A phenylalanine ends the target chain, and its aromatic ring lies in a site that also includes an exposed strand edge and several acidic side chains. The target is an SLH domain-containing protein from Firmicutes bacterium CAG:137, and the binder is a nanobody. All structures and binding outcomes here are computational estimates, and none has been measured.

Target sequence: MTGTTFCPDEAVTREQAATFLYRYVTEYLGLTPEQSGDLSGYSDSARISAYAREAVAWAVSESFLEGYGDGTLRPRANLTRAQMAKFLTILAQDF

Starting nanobody: DVQLVESGGGLVQPGGSLRLSCAASESIASIKRLAWYRQGPGEQRELVAVISIEGNPMYADSVKGRFTISRDNAKNMVYLLMSNLRPEDTAVYYCNRIRYTPWGQGTQVTVSS

The two are predicted to dock like this:
Amino acid sequence: MTGTTFCPDEAVTREQAATFLYRYVTEYLGLTPEQSGDLSGYSDSARISAYAREAVAWAVSESFLEGYGDGTLRPRANLTRAQMAKFLTILAQDF
Amino acid sequence: DVQLVESGGGLVQPGGSLRLSCAASESIASIKRLAWYRQGPGEQRELVAVISIEGNPMYADSVKGRFTISRDNAKNMVYLLMSNLRPEDTAVYYCNRIRYTPWGQGTQVTVSS
């Protein structure tokens, strides 16, 4: 890390954003979330990368990451501009 | 501006339990994160437990498994159930919103044999 945790010039997937926020909370703030989200209802939950599964489940439980109307999470899709704005707001105001 | 008033502290023996209460002057239903902090003698105030608007708790390692935070939006209350208390838990406990500067008076918890 070159003094920033996040490179603004790179695309960020939904699971990567969840992982960054989770590590911020658990590693930087020293807090352990006690609850996790149920991923069994999403048809593409198997596509979540192994490194990101815990973070994605937590993010779903907090409504930081929401599923789509077709029953998918789309964990490897890049964040939309609206989703990026929500992510940045969470970092700036929620913690 | 939401005012938060802490209560329920007291003197308790090691291994004992206490439940702290935090009464809000206005609705807490839209407040995204509510927390308990504590400040021991000669120490800086530290974050102990957080509960999100979704009802999901998070705990500092020092209290995990012993403390339970909860929120009751209908009653505008936040609670901290403390069990298996240790002398190191002795502190003034504060309830507040995350990143909010005005603090209440807190409630003293003293764990002593």

Numbering runs sequentially along each chain and follows no antibody scheme. Initially, the binder's CDR2 pairs its backbone with target Thr32 and Glu34, while Lys32 and Arg33 of CDR1 form salt bridges with target Asp94. In CDR3, Ile98 and Arg99 rest against the target's terminal Phe95. Each round mutates the best design so far, called the template, and only a higher-ranking variant replaces it.

## Round 1: position 59

Arginine in place of Tyr59 in CDR2 leaves predicted binding unchanged. The backbone hydrogen bond to target Thr32 persists, and packing against target Glu34 becomes a salt bridge. The charge pair may be worth only as much as the ring contact it replaces.

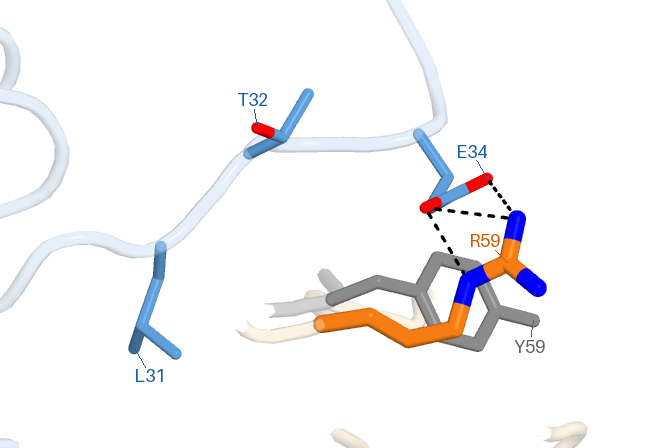
Arginine (orange) in place of Tyr59 (gray), with target Leu31, Thr32 and Glu34 in blue. Dashes in these pictures mark polar contacts in a single prediction; a bond that most other predictions lack is treated as absent in the text.

## Round 2: positions 58 and 99

With tyrosine in place of Met58 and serine in place of Arg99, the design ranks about level with the template. The tyrosine occupies methionine's hydrophobic patch around target Val25, Leu31 and Pro33, adding hydrogen bonds to target Trp58 and Glu62. Losses may offset this: both positions largely give up target Phe95, and binder Arg33 loses its bonds to target Asp94.

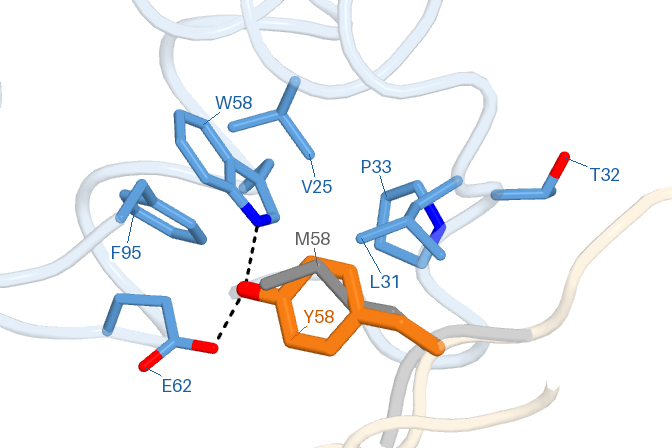
Tyrosine in place of Met58, with target Leu31, Trp58, Glu62 and Phe95.

## Round 3: position 52

Isoleucine in place of Ser52 is disfavored by the calculation. This CDR2 serine hydrogen-bonds to target Glu62, which isoleucine's side chain cannot do. Its branched bulk may also crowd the site, but the variant cannot be placed reliably enough to tell.

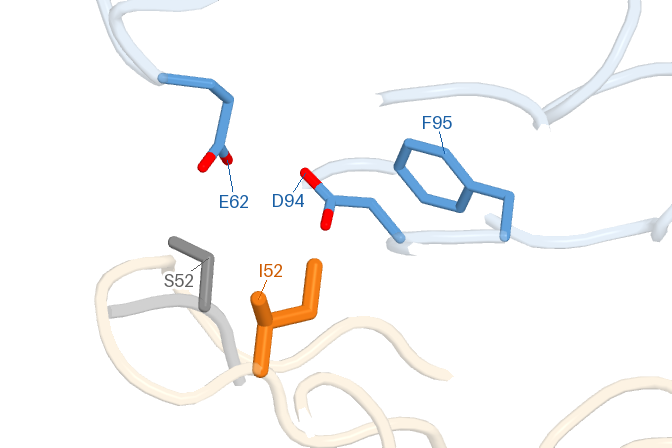
Isoleucine in place of Ser52, with target Glu62, Asp94 and Phe95.

## Round 4: positions 56 and 57

Arginine in place of Asn56, together with histidine in place of Pro57, reduces predicted binding. In the template, Asn56 hydrogen-bonds to target Ser61 and Glu62, and Pro57 lies against target Glu34 and Gln35. Larger residues may fit poorly here, although no dependable model of the complex emerges.

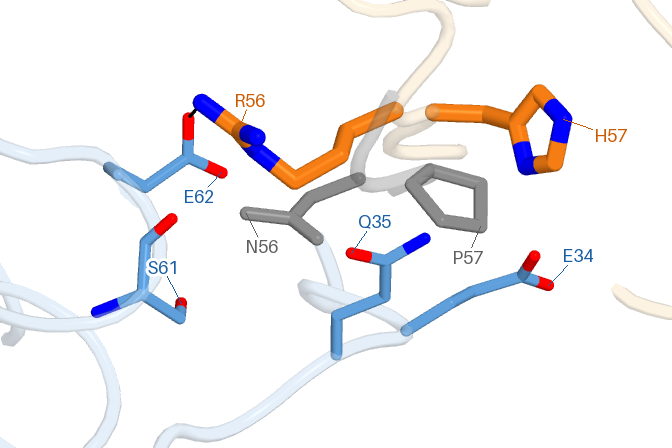
Arginine in place of Asn56 and histidine in place of Pro57, with target Glu34, Gln35, Ser61 and Glu62.

## Round 5: positions 58 and 99

Tyrosine in place of both Met58 and Arg99 makes no appreciable difference to the ranking. Binder Tyr58 again bonds to target Trp58 and Glu62, Tyr99 reaches target Tyr24, and both retain contact with target Phe95. Binder Arg33 again lets go of target Asp94, possibly cancelling the gains.

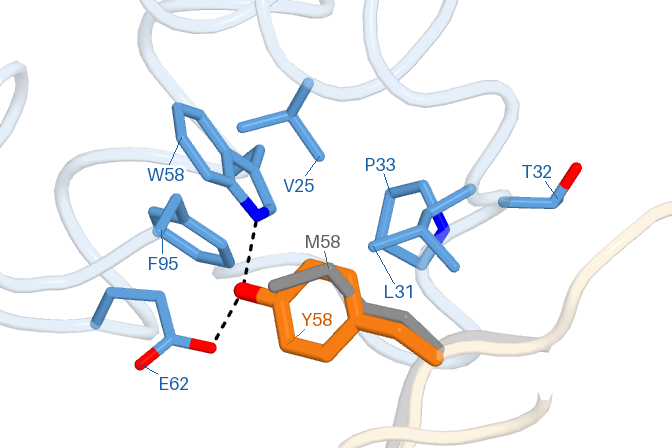
Tyrosine in place of Met58, with target Pro33, Trp58, Glu62 and Phe95.

## Round 6: positions 55 and 56

A variant with serine in place of Gly55 and glycine in place of Asn56 ranks lower. Gly55 only grazes target Gln35, but may let CDR2 turn tightly, while removing Asn56's amide removes its bonds to target Ser61 and Glu62. Either could matter, and the variant's position on the target is uncertain.

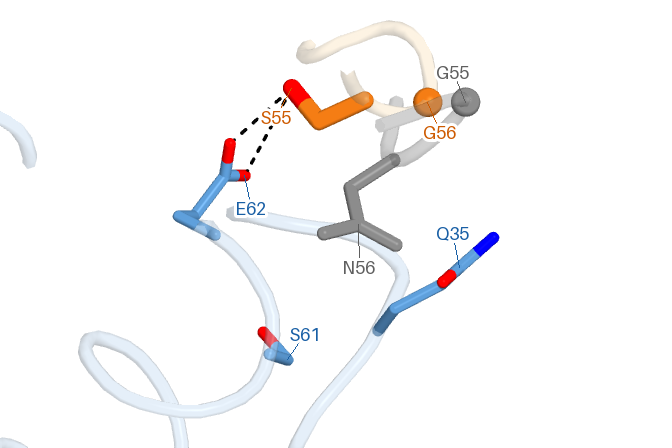
Serine in place of Gly55 and glycine in place of Asn56, with target Gln35, Ser61 and Glu62.

## Round 7: positions 54 and 59

With serine in place of Glu54 and leucine in place of Tyr59, the modelled interface improves, and both mutations enter the template. Serine gives up a hydrogen bond to target Ser63 but removes a negative charge beside target Glu62. Leucine keeps tyrosine's contacts with target Thr32 and Glu34, and binder Asp61 gains a backbone bond to target Gly30. Relief of repulsion is plausible, though neither mutation is tested alone.

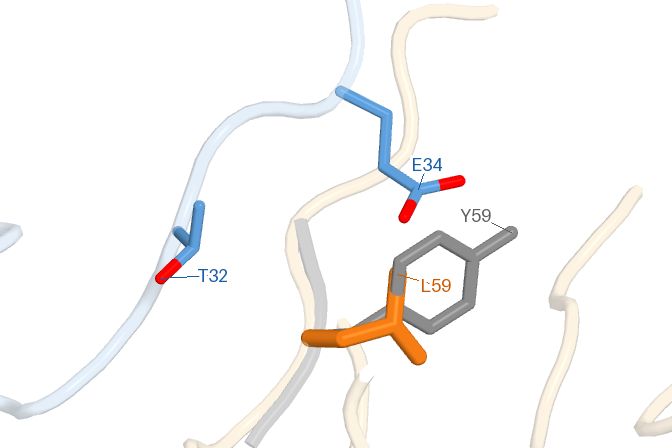
Leucine in place of Tyr59, with target Thr32 and Glu34.

## Round 8: positions 54 and 59

Methionine in place of Ser54 and glutamine in place of Leu59 leave predicted binding essentially unchanged. Methionine restores packing against target Glu62 without restoring the charge, and glutamine meets target Thr32 and Glu34 as leucine does. Both positions appear to accept some variety.

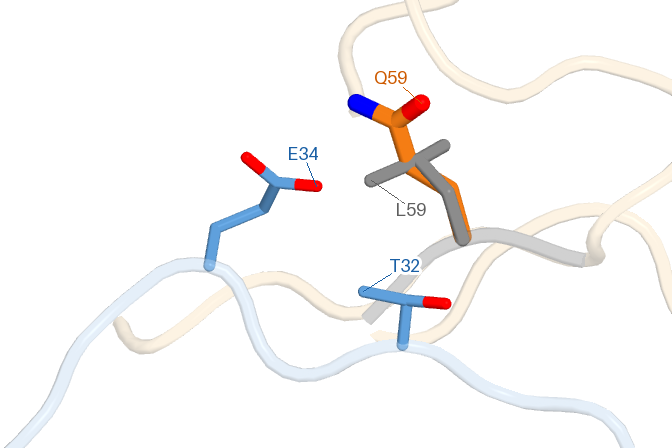
Glutamine in place of Leu59, with target Thr32 and Glu34.

## Round 9: position 58

Leucine in place of Met58 is about equivalent by the score, so methionine stays. Leucine keeps target Pro33 and Phe95 and exchanges target Trp58 for Val25 and Leu31, apparently an even trade of hydrophobic surface.

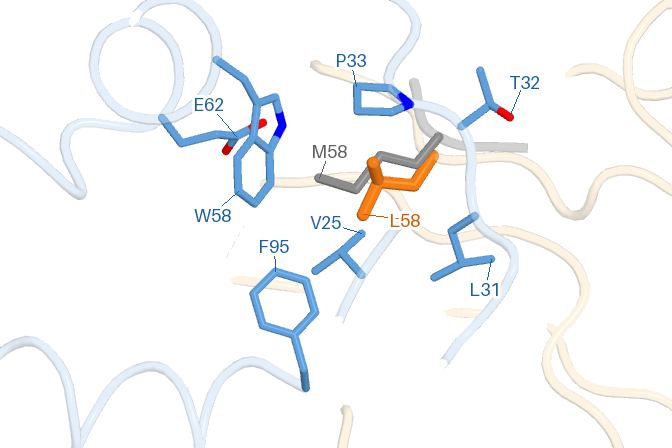
Leucine in place of Met58, with target Val25, Leu31, Pro33, Trp58 and Phe95.

## Round 10: position 57

Serine in place of Pro57 greatly improves predicted binding and is carried forward. Backbone pairing with target Glu34 survives, while the new hydroxyl bonds to target Glu34 and Gln35. The binder backbone also gains a bond to Gln35. Serine has the backbone NH that proline lacks, so it probably satisfies this polar edge more fully.

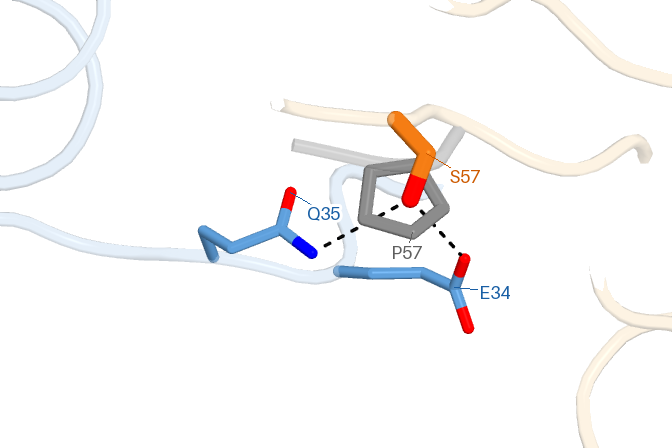
Serine in place of Pro57, with target Glu34 and Gln35.

## Round 11: position 99

The calculation is indifferent to asparagine in place of Arg99. In this template, arginine bonds to the backbone of target Ala92 and leans on Gln93, whereas the shorter asparagine scarcely reaches them. Arginine's contacts therefore seem to contribute little overall.

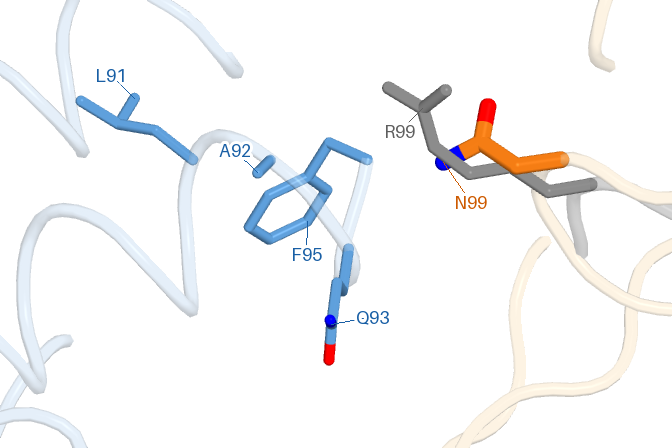
Asparagine in place of Arg99, with target Ala92, Gln93 and Phe95.

## Round 12: positions 57 and 59

With tyrosine in place of Ser57 and phenylalanine in place of Leu59, the modelled interface deteriorates sharply. Both rings lie against target Glu34 and the strand pairing holds, but serine's side-chain bond to Glu34 disappears, as does the backbone bond from binder Asp61 to target Gly30. The rings may be too bulky for this edge.

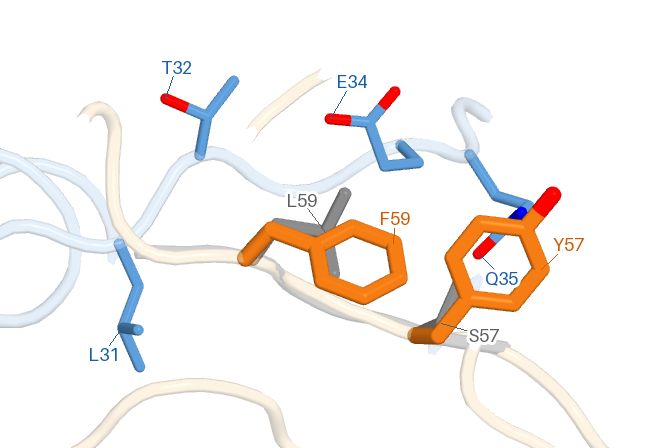
Tyrosine in place of Ser57 and phenylalanine in place of Leu59, with target Thr32, Glu34 and Gln35.

## Round 13: position 56

Aspartate in place of Asn56 ranks lower. It still contacts target Gln35 and Ser61, but an amide that hydrogen-bonds to target Glu62 becomes a carboxylate beside it. Since the shape hardly changes, repulsion is the likely cause.

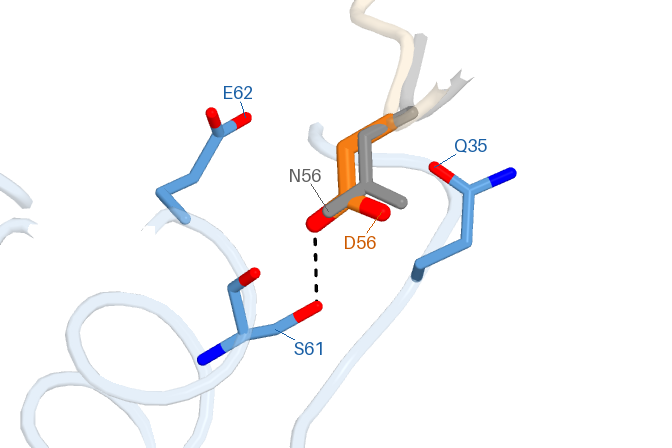
Aspartate in place of Asn56, with target Gln35, Ser61 and Glu62.

## Round 14: position 59

Aspartate in place of Leu59 is strongly disfavored by the calculation. Leucine's packing against target Glu34 gives way to a close approach of negative charges, and binder Ser57 loses its side-chain bond to that glutamate. The earlier tolerance of arginine and glutamine here suggests that the negative charge is responsible.

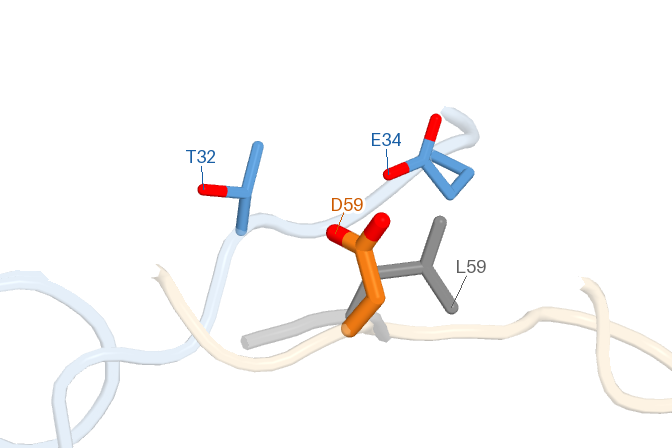
Aspartate in place of Leu59, with target Thr32 and Glu34.

## Round 15: position 57

Tyrosine in place of Ser57, now alone, is inferior by the score. The backbone bonds remain, but ring packing replaces serine's hydroxyl bonds to target Glu34 and Gln35. The decline is smaller than in round 12, suggesting that phenylalanine at binder position 59 adds to the cost there.

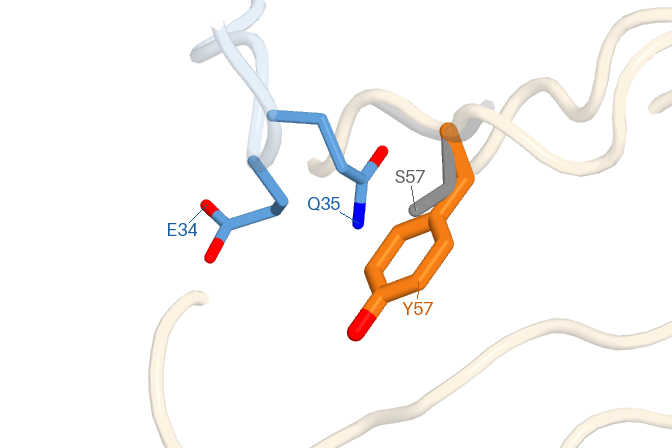
Tyrosine in place of Ser57, with target Glu34 and Gln35.

## Round 16: positions 50 and 99

Proline in place of Val50 and glutamine in place of Arg99 give a higher-ranking design, which becomes the template. In CDR2, proline settles against target Leu31, which valine only brushes. Glutamine preserves the contacts with target Ala92 and Gln93 and adds Phe95. Closer packing may explain the gain, but the credit cannot be divided between the mutations.

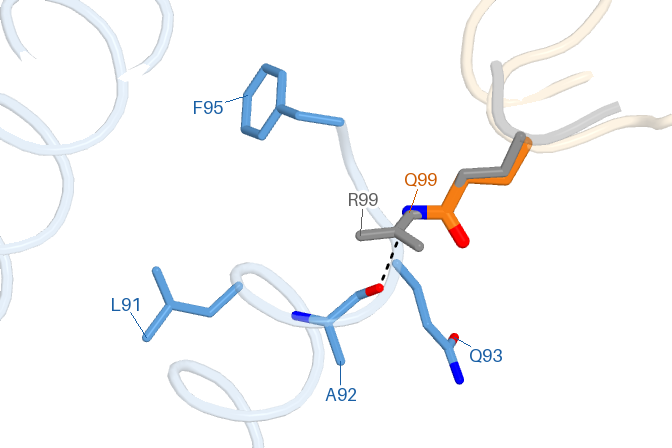
Glutamine in place of Arg99, with target Ala92, Gln93 and Phe95.

## Round 17: positions 57 and 59

Asparagine in place of Ser57 and tyrosine in place of Leu59 reduce predicted binding. Asparagine's side chain bonds to target Gln35 but merely rests against Glu34. Tyrosine reproduces leucine's contacts, while binder Asp61 loses its packing with target Gly30. As in round 12, added bulk at either position may be responsible.

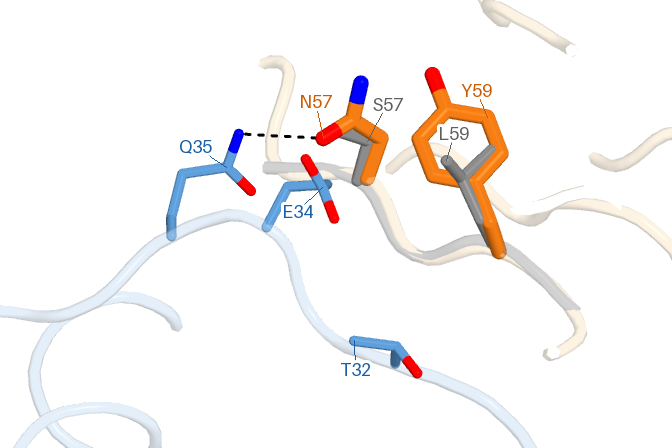
Asparagine in place of Ser57 and tyrosine in place of Leu59, with target Thr32, Glu34 and Gln35.

## Round 18: position 57

With glycine in place of Ser57, the modelled interface deteriorates. Backbone bonds to target Glu34 and Gln35 persist, but the hydroxyl is gone, and binder Asn56 loses contacts with target Ser61 and Glu62. Small size and a free NH thus appear insufficient.

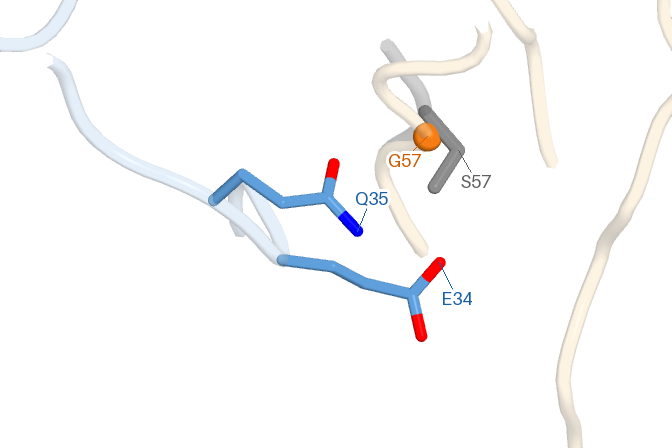
Glycine in place of Ser57, with target Glu34 and Gln35.

## Round 19: position 58

Leucine in place of Met58, tried on the present template, is favored by the calculation and retained. It keeps target Leu31, Pro33 and Phe95, gains Thr32 and relinquishes Val25 and Trp58, while binder Pro50 now reaches target Phe95. The same mutation is neutral in round 9, so its value probably depends on the intervening changes, perhaps proline at position 50.

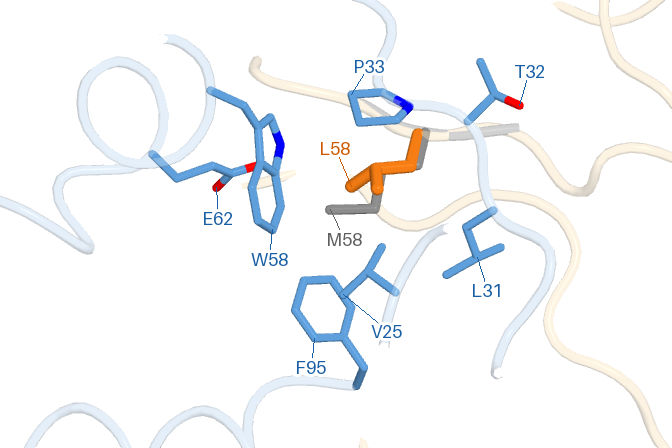
Leucine in place of Met58, with target Leu31, Thr32, Pro33 and Phe95.

## The resulting design and the target's preferences

The design from round 19 is the best overall, ranking far above the start with a confidently predicted interface. It carries Pro50, Ser54, Ser57, Leu58, Leu59 and Gln99.

Final nanobody: DVQLVESGGGLVQPGGSLRLSCAASESIASIKRLAWYRQGPGEQRELVAPISISGNSLLADSVKGRFTISRDNAKNMVYLLMSNLRPEDTAVYYCNRIQYTPWGQGTQVTVSS

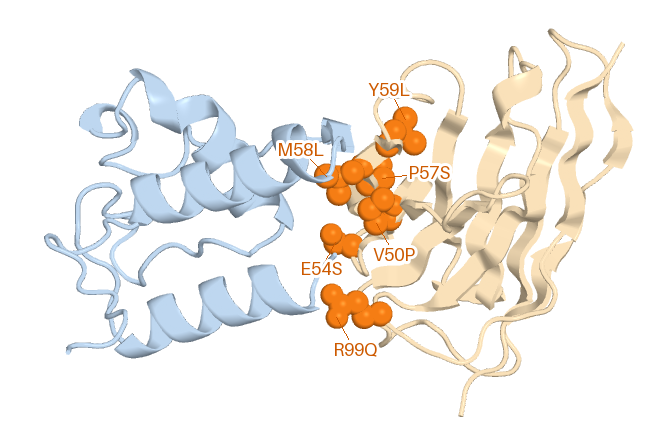
The final complex, with the target pale blue, the binder pale orange and the side chains that differ from the start as orange spheres.

The predictions favor a binder that pairs the backbone of positions 57 and 59 with target Glu34 and Thr32. Position 57 is best served by serine, whose small side chain still hydrogen-bonds to target Gln35 in the final model; proline, glycine and tyrosine all rank lower. Beside this polar edge, binder Pro50 and Leu58 give nonpolar cover to target Leu31 and Phe95, supported by the unmutated binder residues Leu47 and Ile98. Position 99 appears permissive.

Around the target's acidic residues, the predictions favor a neutral amide at binder position 56 and accept uncharged residues at 54 and 59. Binder Lys32 and Arg33 supply complementary charge to target Asp94, although neither is varied. The features to avoid are carboxylates facing target Glu34 or Glu62, and probably added bulk at binder positions 52 and 57.